# Reshaping a nanobody's interface with a gamma-glutamylcyclotransferase family protein

The surface covered by this nanobody (VHH) lies on a gamma-glutamylcyclotransferase family protein from Limnohabitans sp. Rim8. It takes in a helix near the C-terminus, the tail that follows it, and a loop rich in glycine and leucine near the N-terminus.

Target sequence: MNYYIFIYGTLLPGLGLHPHMLGGLWVADARCHAHLYDLGEYPGMTRSMPGDPSCVTGEVYTVDESHLHRLDELEGLVPGNDEASLYLRQRITLVNPGNLLSFEVWGYFYNGSLTGCPRIHSGDYKEYLSCKFSGLRE

Starting nanobody: QVQLVESGGGLVQAGDSLRLSCAASGRTSDIFIMGWFRQAPGKERERVASIIIENDDTDYADSVKGRFTISRDNAKRTLYLQMNTLKPEDTAVYYCAALTKYNKLYWGQGTQVTVSS

In silico complex, binder last:
């Protein structure tokens, strides 16, 4: 059985965890209705209120069930224990879903404290990293 | 760990060309973006040029567009800055920088470029 999974952070091509997507099939560039935060070494998205225009930029892949379980472990999901999980895998709402409209698309939502974590207002993690680099003054 | 070492700085006359090199060592496969920055006396450090390693996408400060070219060699361990049509206002210490795929930043020690009129 194949699953549609939205990735938006370090799993993206060119970032540190992308090798964990090997064996998956790229489907589309996409945007998800959510907020994005800088958690240090990686980002996390959180649910937004209905009507919030904020979006997170990412990519949708198909993965098989065994691959999905490996991603769950990587993201710190503890089966049966949401409170202990670093990220929760939940259904997402795509902006302009196109061909994906009839499919369940899953994403990883950060489940920890956001205290002291900067908001990434653009919702685009790779762009955010590039902008931080370009703005360096030390 | 990534280590960056600049070379190629010196004293040149306005209109001359100069090529800076930045040798990268350590976990260089972790690098996401590299770039050149410069700091003139009494000024804040500013970005000169950058390159995204995945796709070689480049970006330049307006003040150097058309005159400077960022590139890297086939081994992907050395970053270059070709500086053509140099002006006295290009006088600065030039720094190489790298940001890793894990959001960690590394700087070189800098190399002095002095452009006389």
């Amino acid at each position: 059985m194949n699953y549609y999974i939205f990735i938006y952070g370090t799993l993206l091509p060119g970032l540190g965890l992308h090798p964990h997507m090997l064996g998956g099939l790229w489907v589309a560039d996409a945007r998800c209705h959510a907020h994005l935060y800088d958690l240090g070494e990686y980002p996390g998205m959180t649910r937004s209120m209905p009507g919030d225009p904020s979006c997170v930029t990412g990519e949708v892949y198909t993965v098989d069930e065994s691959h999905l379980h490996r991603l769950d472990e990587l993201e710190g999901l503890v089966p049966g224990n949401d409170e202990a999980s670093l990220y929760l895998r939940q259904r997402i709402t795509l902006v302009n879903p196109g061909n994906l409209l009839s499919f369940e698309v899953w994403g990883y939502f950060y489940n920890g404290s956001l205290t002291g974590c900067p908001r990434i207002h653009s919702g685009d993690y790779k762009e955010y990293l590039s902008c931080k680099f370009s703005g360096l003054r030390e | 760990q990534v280590q960056l070492v600049e070379s190629g700085g010196g004293l040149v006359q306005a209109g001359d060309s100069l090529r800076l090199s930045c040798a990268a060592s350590g976990r260089t496969s972790d690098i996401f973006i590299m770039g050149w920055f410069r700091q003139a006396p009494g000024k804040e450090r500013e970005r000169v040029a950058s390159i995204i390693i995945e796709n070689d996408d480049t970006d330049y400060a307006d003040s150097v567009k058309g005159r400077f070219t960022i590139s890297r060699d086939n081994a992907k361990r050395t970053l270059y800055l070709q500086m053509n049509t140099l002006k006295p206002e290009d006088t600065a210490v030039y720094y190489c920088a790298a940001l890793t795929k894990y959001n960690k930043l590394y700087w070189g020690q800098g190399t002095q470029v002095t452009v006389s009129s």

Residues are numbered sequentially along each chain, without an antibody numbering scheme. All structures and effects on binding described here were computed, and none was measured.

In the starting model, the nanobody's I33, F37, S50, A97, L99 and L105 surrounded F133 on the target's helix. Its K101 and Y102, in CDR3, lay against the target's G14–G16 loop. Salt bridges joined the nanobody's E44 and E54 to the target's R137 and K126, respectively. Each design was made from, and compared with, the best one so far, called the baseline.

## I52L and Y102F

The first design combined I52L in CDR2 with Y102F in CDR3, and it ranked better than the start. Position 52 only grazed the target's S130, whether it held isoleucine or leucine. Y102 had rested on the target's G16 and hydrogen-bonded to its backbone. F102 gave up that bond, stayed on G16 and added contact with the target's L17.

A nonpolar ring may suit this glycine and leucine surface, but neither mutation was tested alone, so the gain belongs to the pair. Both entered the baseline.

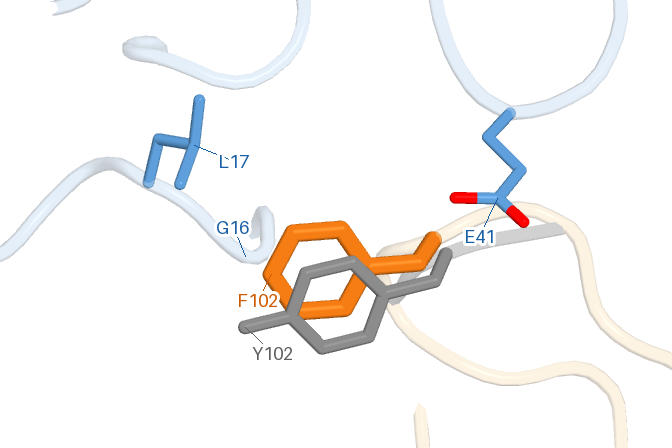
Y102F beside the target's G16, L17 and E41, with the old side chain in gray, the new one in orange and target residues in blue. In every panel, a dashed line is a polar contact in that particular model; a bond that most other predictions lack is treated as absent in the text.

## E54Y

E54Y, in CDR2, was predicted to weaken binding. The glutamate had formed a salt bridge with the target's K126. Tyrosine hydrogen-bonded to the same lysine and leaned on the target's G14, but those contacts evidently did not make up for what was lost. The missing charge, the bulk of the ring or both could have been responsible. E54 stayed.

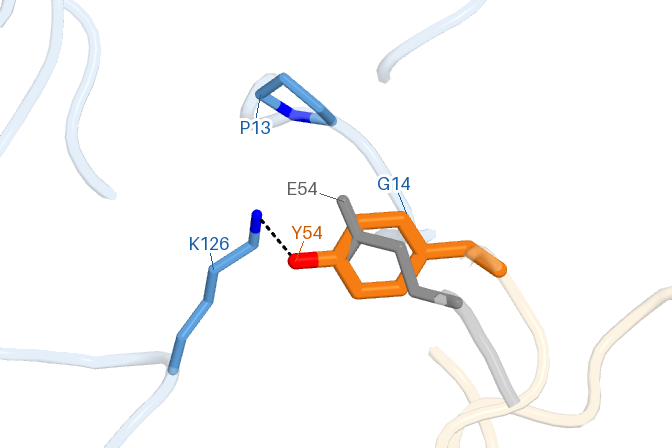
E54Y with the target's P13, G14 and K126.

## D56G

The ranking was essentially unchanged by D56G. Neither aspartate nor glycine at this CDR2 position made a lasting contact with the target, so removing the side chain plausibly cost little. Elsewhere, the nanobody's N103 picked up a hydrogen bond to the target's K132, with no evident benefit. The mutation was not carried forward.

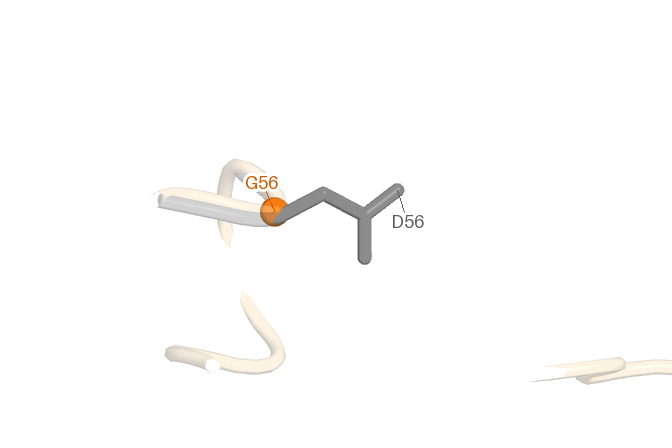
D56G, with no target residue near enough to be drawn.

## L99N

L99N, in CDR3, was computed to be strongly unfavorable. The leucine had sat against L129 and F133, which lie a turn apart on the target's helix. With asparagine, the nanobody could not be placed reliably on the target.

Asparagine is close to leucine in size, but its amide needs hydrogen-bond partners that these hydrocarbon side chains cannot offer. The likely problem was the loss of a well-fitted nonpolar contact. L99 was retained.

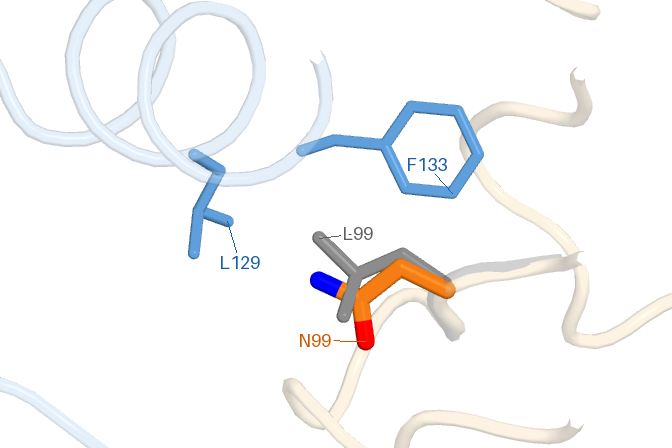
L99N beside the target's L129 and F133.

## F102H

Putting histidine at the CDR3 position 102, F102H, gave a design that ranked far worse. Phenylalanine had covered the target's G16 and L17, whereas histidine touched G16 alone. Its ring is smaller and more polar, which may make it a poor partner for the leucine. Aromatic character alone did not appear to be enough, and the baseline kept F102.

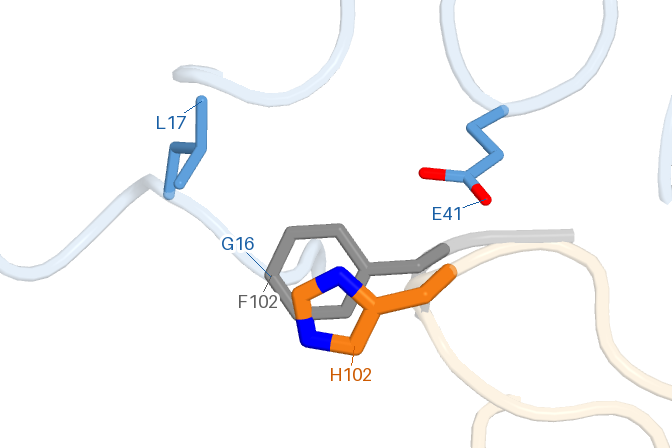
F102H with the target's G16, L17 and E41.

## F32Y

F32Y, in CDR1, was predicted to strengthen binding. The phenylalanine had contacted the target's L15, K126 and L129, spanning the loop and the helix. Tyrosine held on to L15 and L129 and exchanged the K126 contact for one with G14.

No hydrogen bond was seen for the added hydroxyl. The benefit may instead have come from a ring that kept its nonpolar partners while settling more closely against the loop. Y32 became part of the baseline.

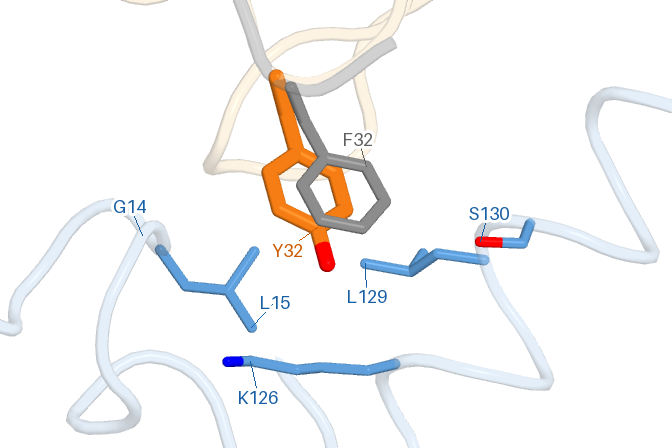
F32Y among the target's G14, L15, K126, L129 and S130.

## E54D and A97L

Together, E54D in CDR2 and A97L in CDR3 were computed to be highly unfavorable. The nanobody adopted a different pose. E54's salt bridge with the target's K126 gave way to a hydrogen bond from D54 to the backbone of the target's L114. Where A97 had touched the target's F133, L97 met its M49.

A leucine may have crowded F133, and aspartate has a shorter reach than glutamate, but the two effects could not be separated. Neither mutation was kept.

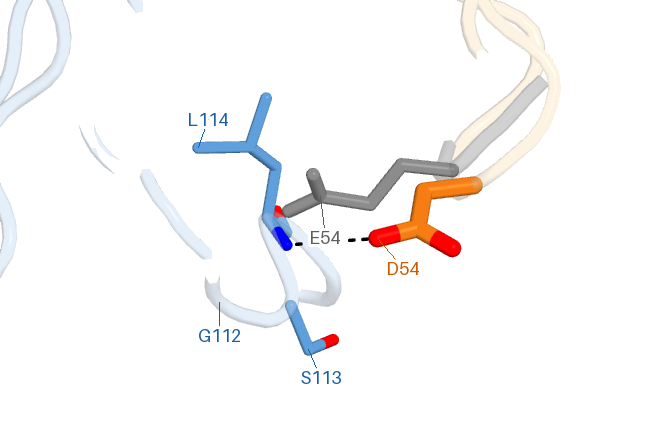
E54D in superimposed models, with the target's G112, S113 and L114.

## F102V

F102V was predicted to weaken binding sharply. Valine lost the ring's contacts with the target's G16 and L17 and only brushed its G40 and E41. Although nonpolar, valine is short and branches close to the backbone, so it probably could not reach across the same surface. Taken with the histidine result, this suggested that the CDR3 position needed a large, mostly nonpolar ring. F102 remained.

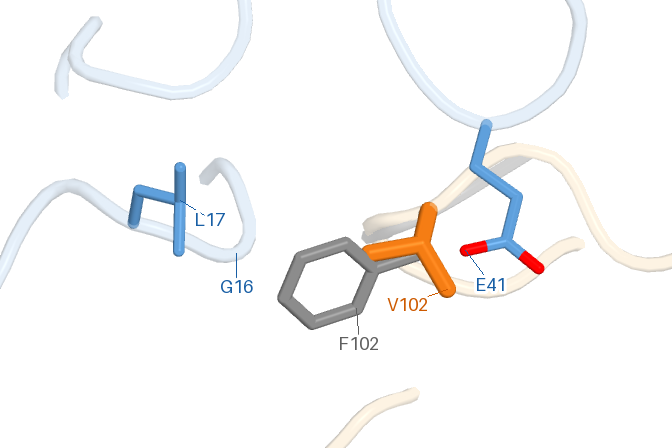
F102V near the target's G16, L17 and E41.

## G35W and E54K

The design carrying G35W in CDR1 and E54K in CDR2 ranked much worse. No dependable arrangement of the complex emerged. G35 had been in slight contact with the target's F133, probably leaving little room for a tryptophan. E54K, meanwhile, put a positive charge in place of the salt-bridge partner of the target's K126. Crowding and repulsion were both plausible causes, and both mutations were dropped.

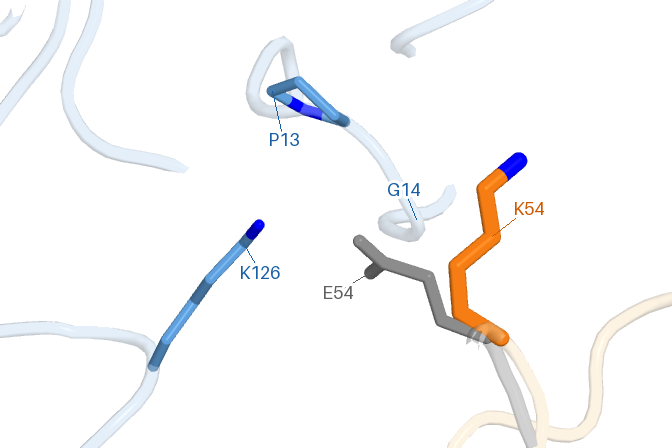
E54K overlaid on the baseline pose, with the target's P13, G14 and K126.

## G35K

On its own, G35K was computed to be very unfavorable. The glycine's light contact with the target's F133 gave way to a model with no well-defined binding position. Lysine would bring both length and charge into the mostly nonpolar surroundings of that ring.

A residue that hardly contacts the target can still matter, perhaps by leaving space for a target side chain or by supporting the nanobody's own fold. G35 was preserved.

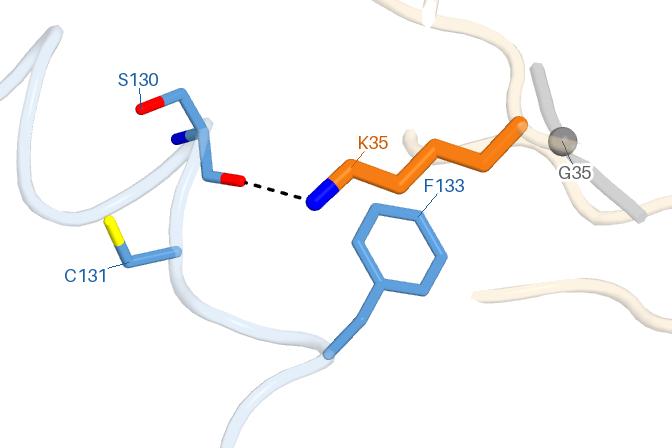
G35K beside the target's S130, C131 and F133.

## E54Q

E54Q ranked about level with the baseline. Glutamine lost the salt bridge to the target's K126 and lay against its G14 instead. The charge at this CDR2 position therefore seemed dispensable when the replacement had a similar size and shape. By inference, the earlier cost of tyrosine owed more to its bulk or geometry than to its neutrality. With no gain, the baseline kept E54.

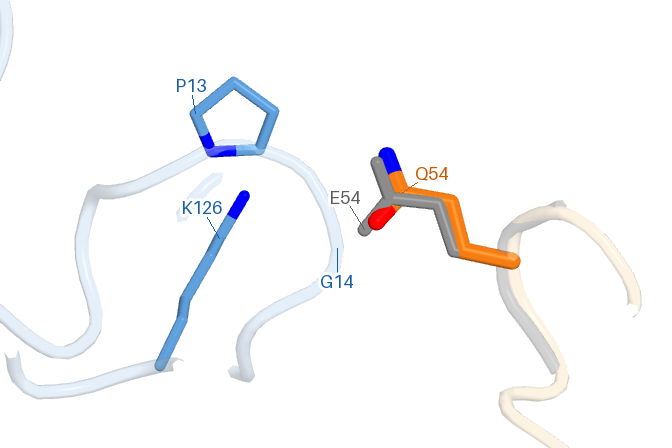
E54Q with the target's P13, G14 and K126.

## K101Y and F102H

The adjacent CDR3 mutations K101Y and F102H were predicted to weaken binding greatly. K101 had run along the target's G14, L15 and G16, with a backbone-to-backbone hydrogen bond to G16, while F102 covered G16 and L17. The double mutant had no trustworthy pose.

F102H had already carried a large penalty alone, so this design said little about tyrosine at position 101. The baseline was left as it was.

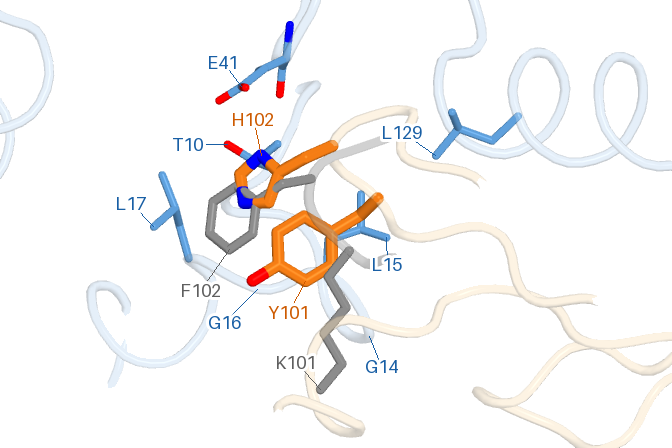
K101Y and F102H with the target's T10, G14, L15, G16, L17, E41 and L129.

## L99G

With L99G, the design ranked far worse. The CDR3 leucine's contacts with the target's L129 and F133 disappeared, and glycine merely skimmed its M49. The pose shifted, and the nanobody's Y32 also lost touch with the target's G14.

Glycine removes the side chain and makes the backbone more flexible. As with asparagine, the result suggested that leucine's fit against the helix helped hold the whole nanobody in position. L99 stayed.

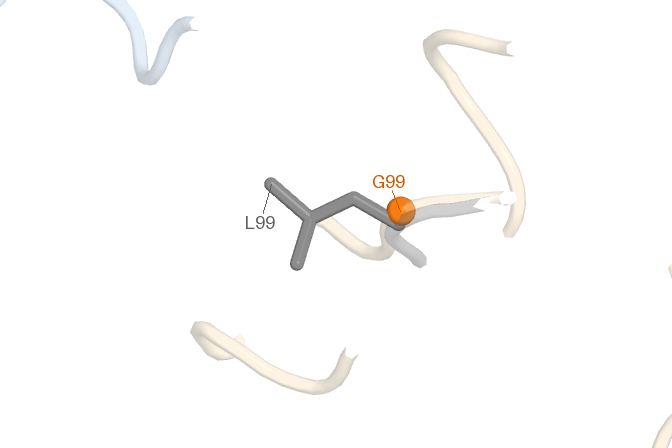
L99G in superimposed models, with no target residue within drawing range.

## E54W and L99W

Introducing E54W in CDR2 alongside L99W in CDR3 was computed to be strongly unfavorable. The baseline had linked E54 to the target's K126 and L99 to its L129 and F133, but the mutant's placement was too uncertain to assign new contacts.

Tryptophan could have overfilled the space that leucine occupied. A large ring at position 54 had also ranked worse before, so either mutation might have contributed. Neither was adopted.

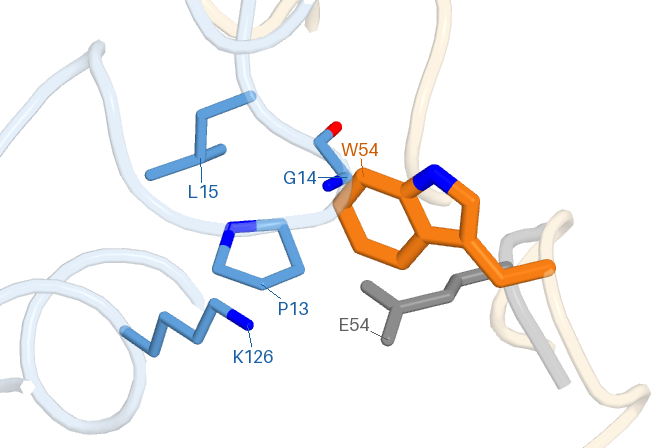
E54W overlaid on the baseline pose, with the target's P13, G14, L15 and K126.

## F102T and L105W

The CDR3 pair F102T and L105W ranked much worse. The model no longer settled on a convincing complex. Threonine, shaped like valine but more polar, removed the ring that had covered the target's G16 and L17. Tryptophan added bulk where L105 had met the target's F133 and L136.

The valine result made position 102 a reasonable suspect, though the effect of L105W alone remained unknown. Both were discarded.

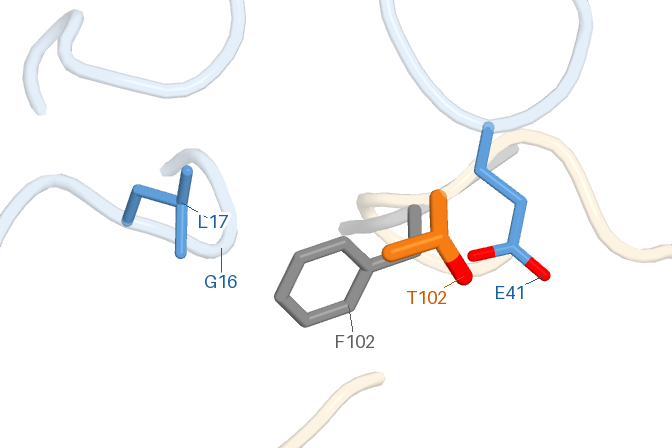
F102T overlaid on the baseline pose, with the target's G16, L17 and E41.

## L105V

L105V, in CDR3, was computed to be favorable. Leucine had touched the target's F133 and L136, and the shorter valine kept only L136. Nearby, the nanobody's framework residue W107 gained contact with the target's E138 and a hydrogen bond to its backbone.

Trimming the side chain may have let the target's tail settle against the framework. Valine's branching next to the backbone may also have suited the local conformation. V105 joined the baseline.

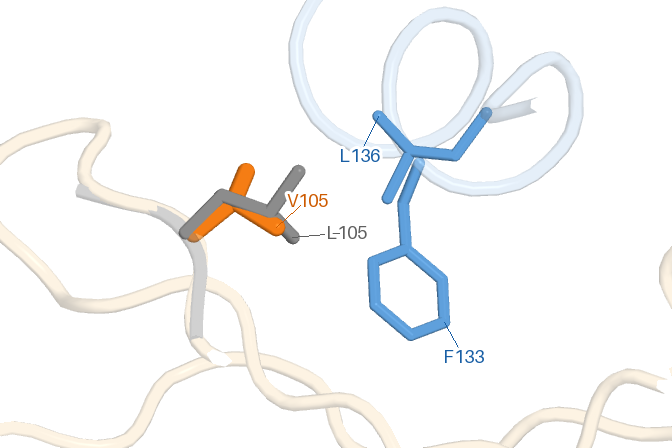
L105V beside the target's F133 and L136.

## V105I

V105I had no clear effect on predicted binding. Isoleucine contacted the target's L136 just as valine had, although the nanobody's W107 lost its hydrogen bond to the backbone of the target's E138.

That bond was therefore unlikely to be the whole reason for valine's advantage over leucine. Isoleucine is as large as leucine but branches like valine, which pointed to shape more than size. V105 was kept.

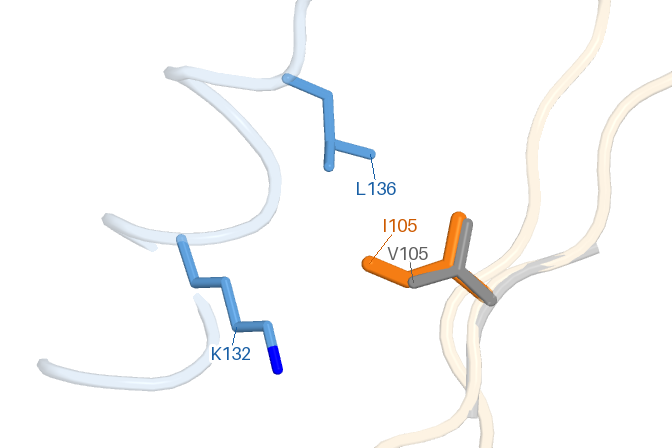
V105I with the target's K132 and L136.

## I53P

I53P, in CDR2, was computed to be roughly neutral. Neither residue engaged the target consistently. Proline restricts the backbone, but the loop apparently tolerated it here without gaining anything. The baseline retained I53.

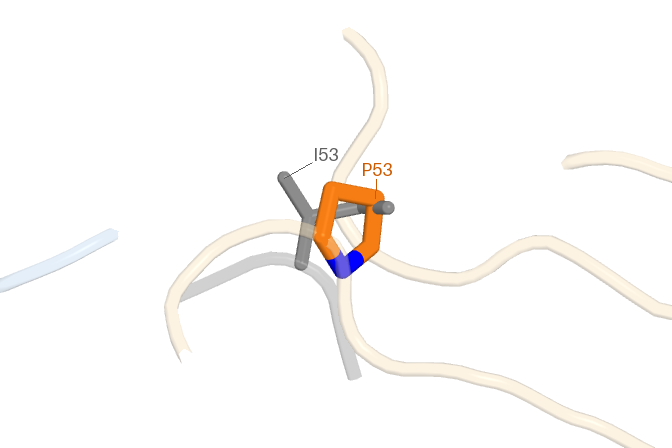
I53P, with no target residue close enough to appear.

## The best design

The best design carried F32Y, I52L, Y102F and L105V. It ranked far better than the starting nanobody, and its interface was predicted with confidence.

Final sequence: QVQLVESGGGLVQAGDSLRLSCAASGRTSDIYIMGWFRQAPGKERERVASILIENDDTDYADSVKGRFTISRDNAKRTLYLQMNTLKPEDTAVYYCAALTKFNKVYWGQGTQVTVSS

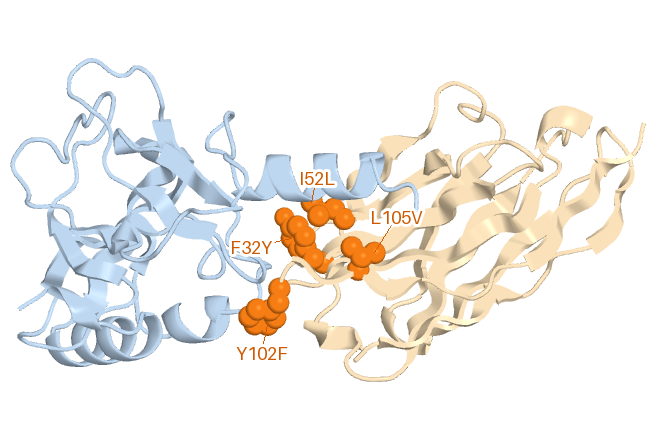
The whole final complex, with the target in pale blue, the nanobody in pale orange and side chains that differ from the start as orange spheres.

## What this target wants from a binder

The predictions favored a closely fitted, largely nonpolar seat for the target's L129 and F133. On the nanobody, L99 was central, with I33, F37, S50 and A97 also around F133 and G35 apparently leaving room for it. At the target's G14–L17 stretch, they favored tyrosine at nanobody position 32 and phenylalanine at 102, beside K101 and its backbone hydrogen bond. Against the target's L136, valine or isoleucine suited nanobody position 105.

Polar contacts completed the modelled interface. The nanobody's E44 paired with the target's R137, and its N103 hydrogen-bonded to the target's D38, G40 and K132, though neither position was mutated. Nanobody position 54 accepted glutamate or glutamine, while the changes tried at 53 and 56, away from the target, made little difference.

The predictions argued against a polar or absent side chain at nanobody position 99, a smaller residue at 102, a large ring at 54, and a long or bulky side chain at 35.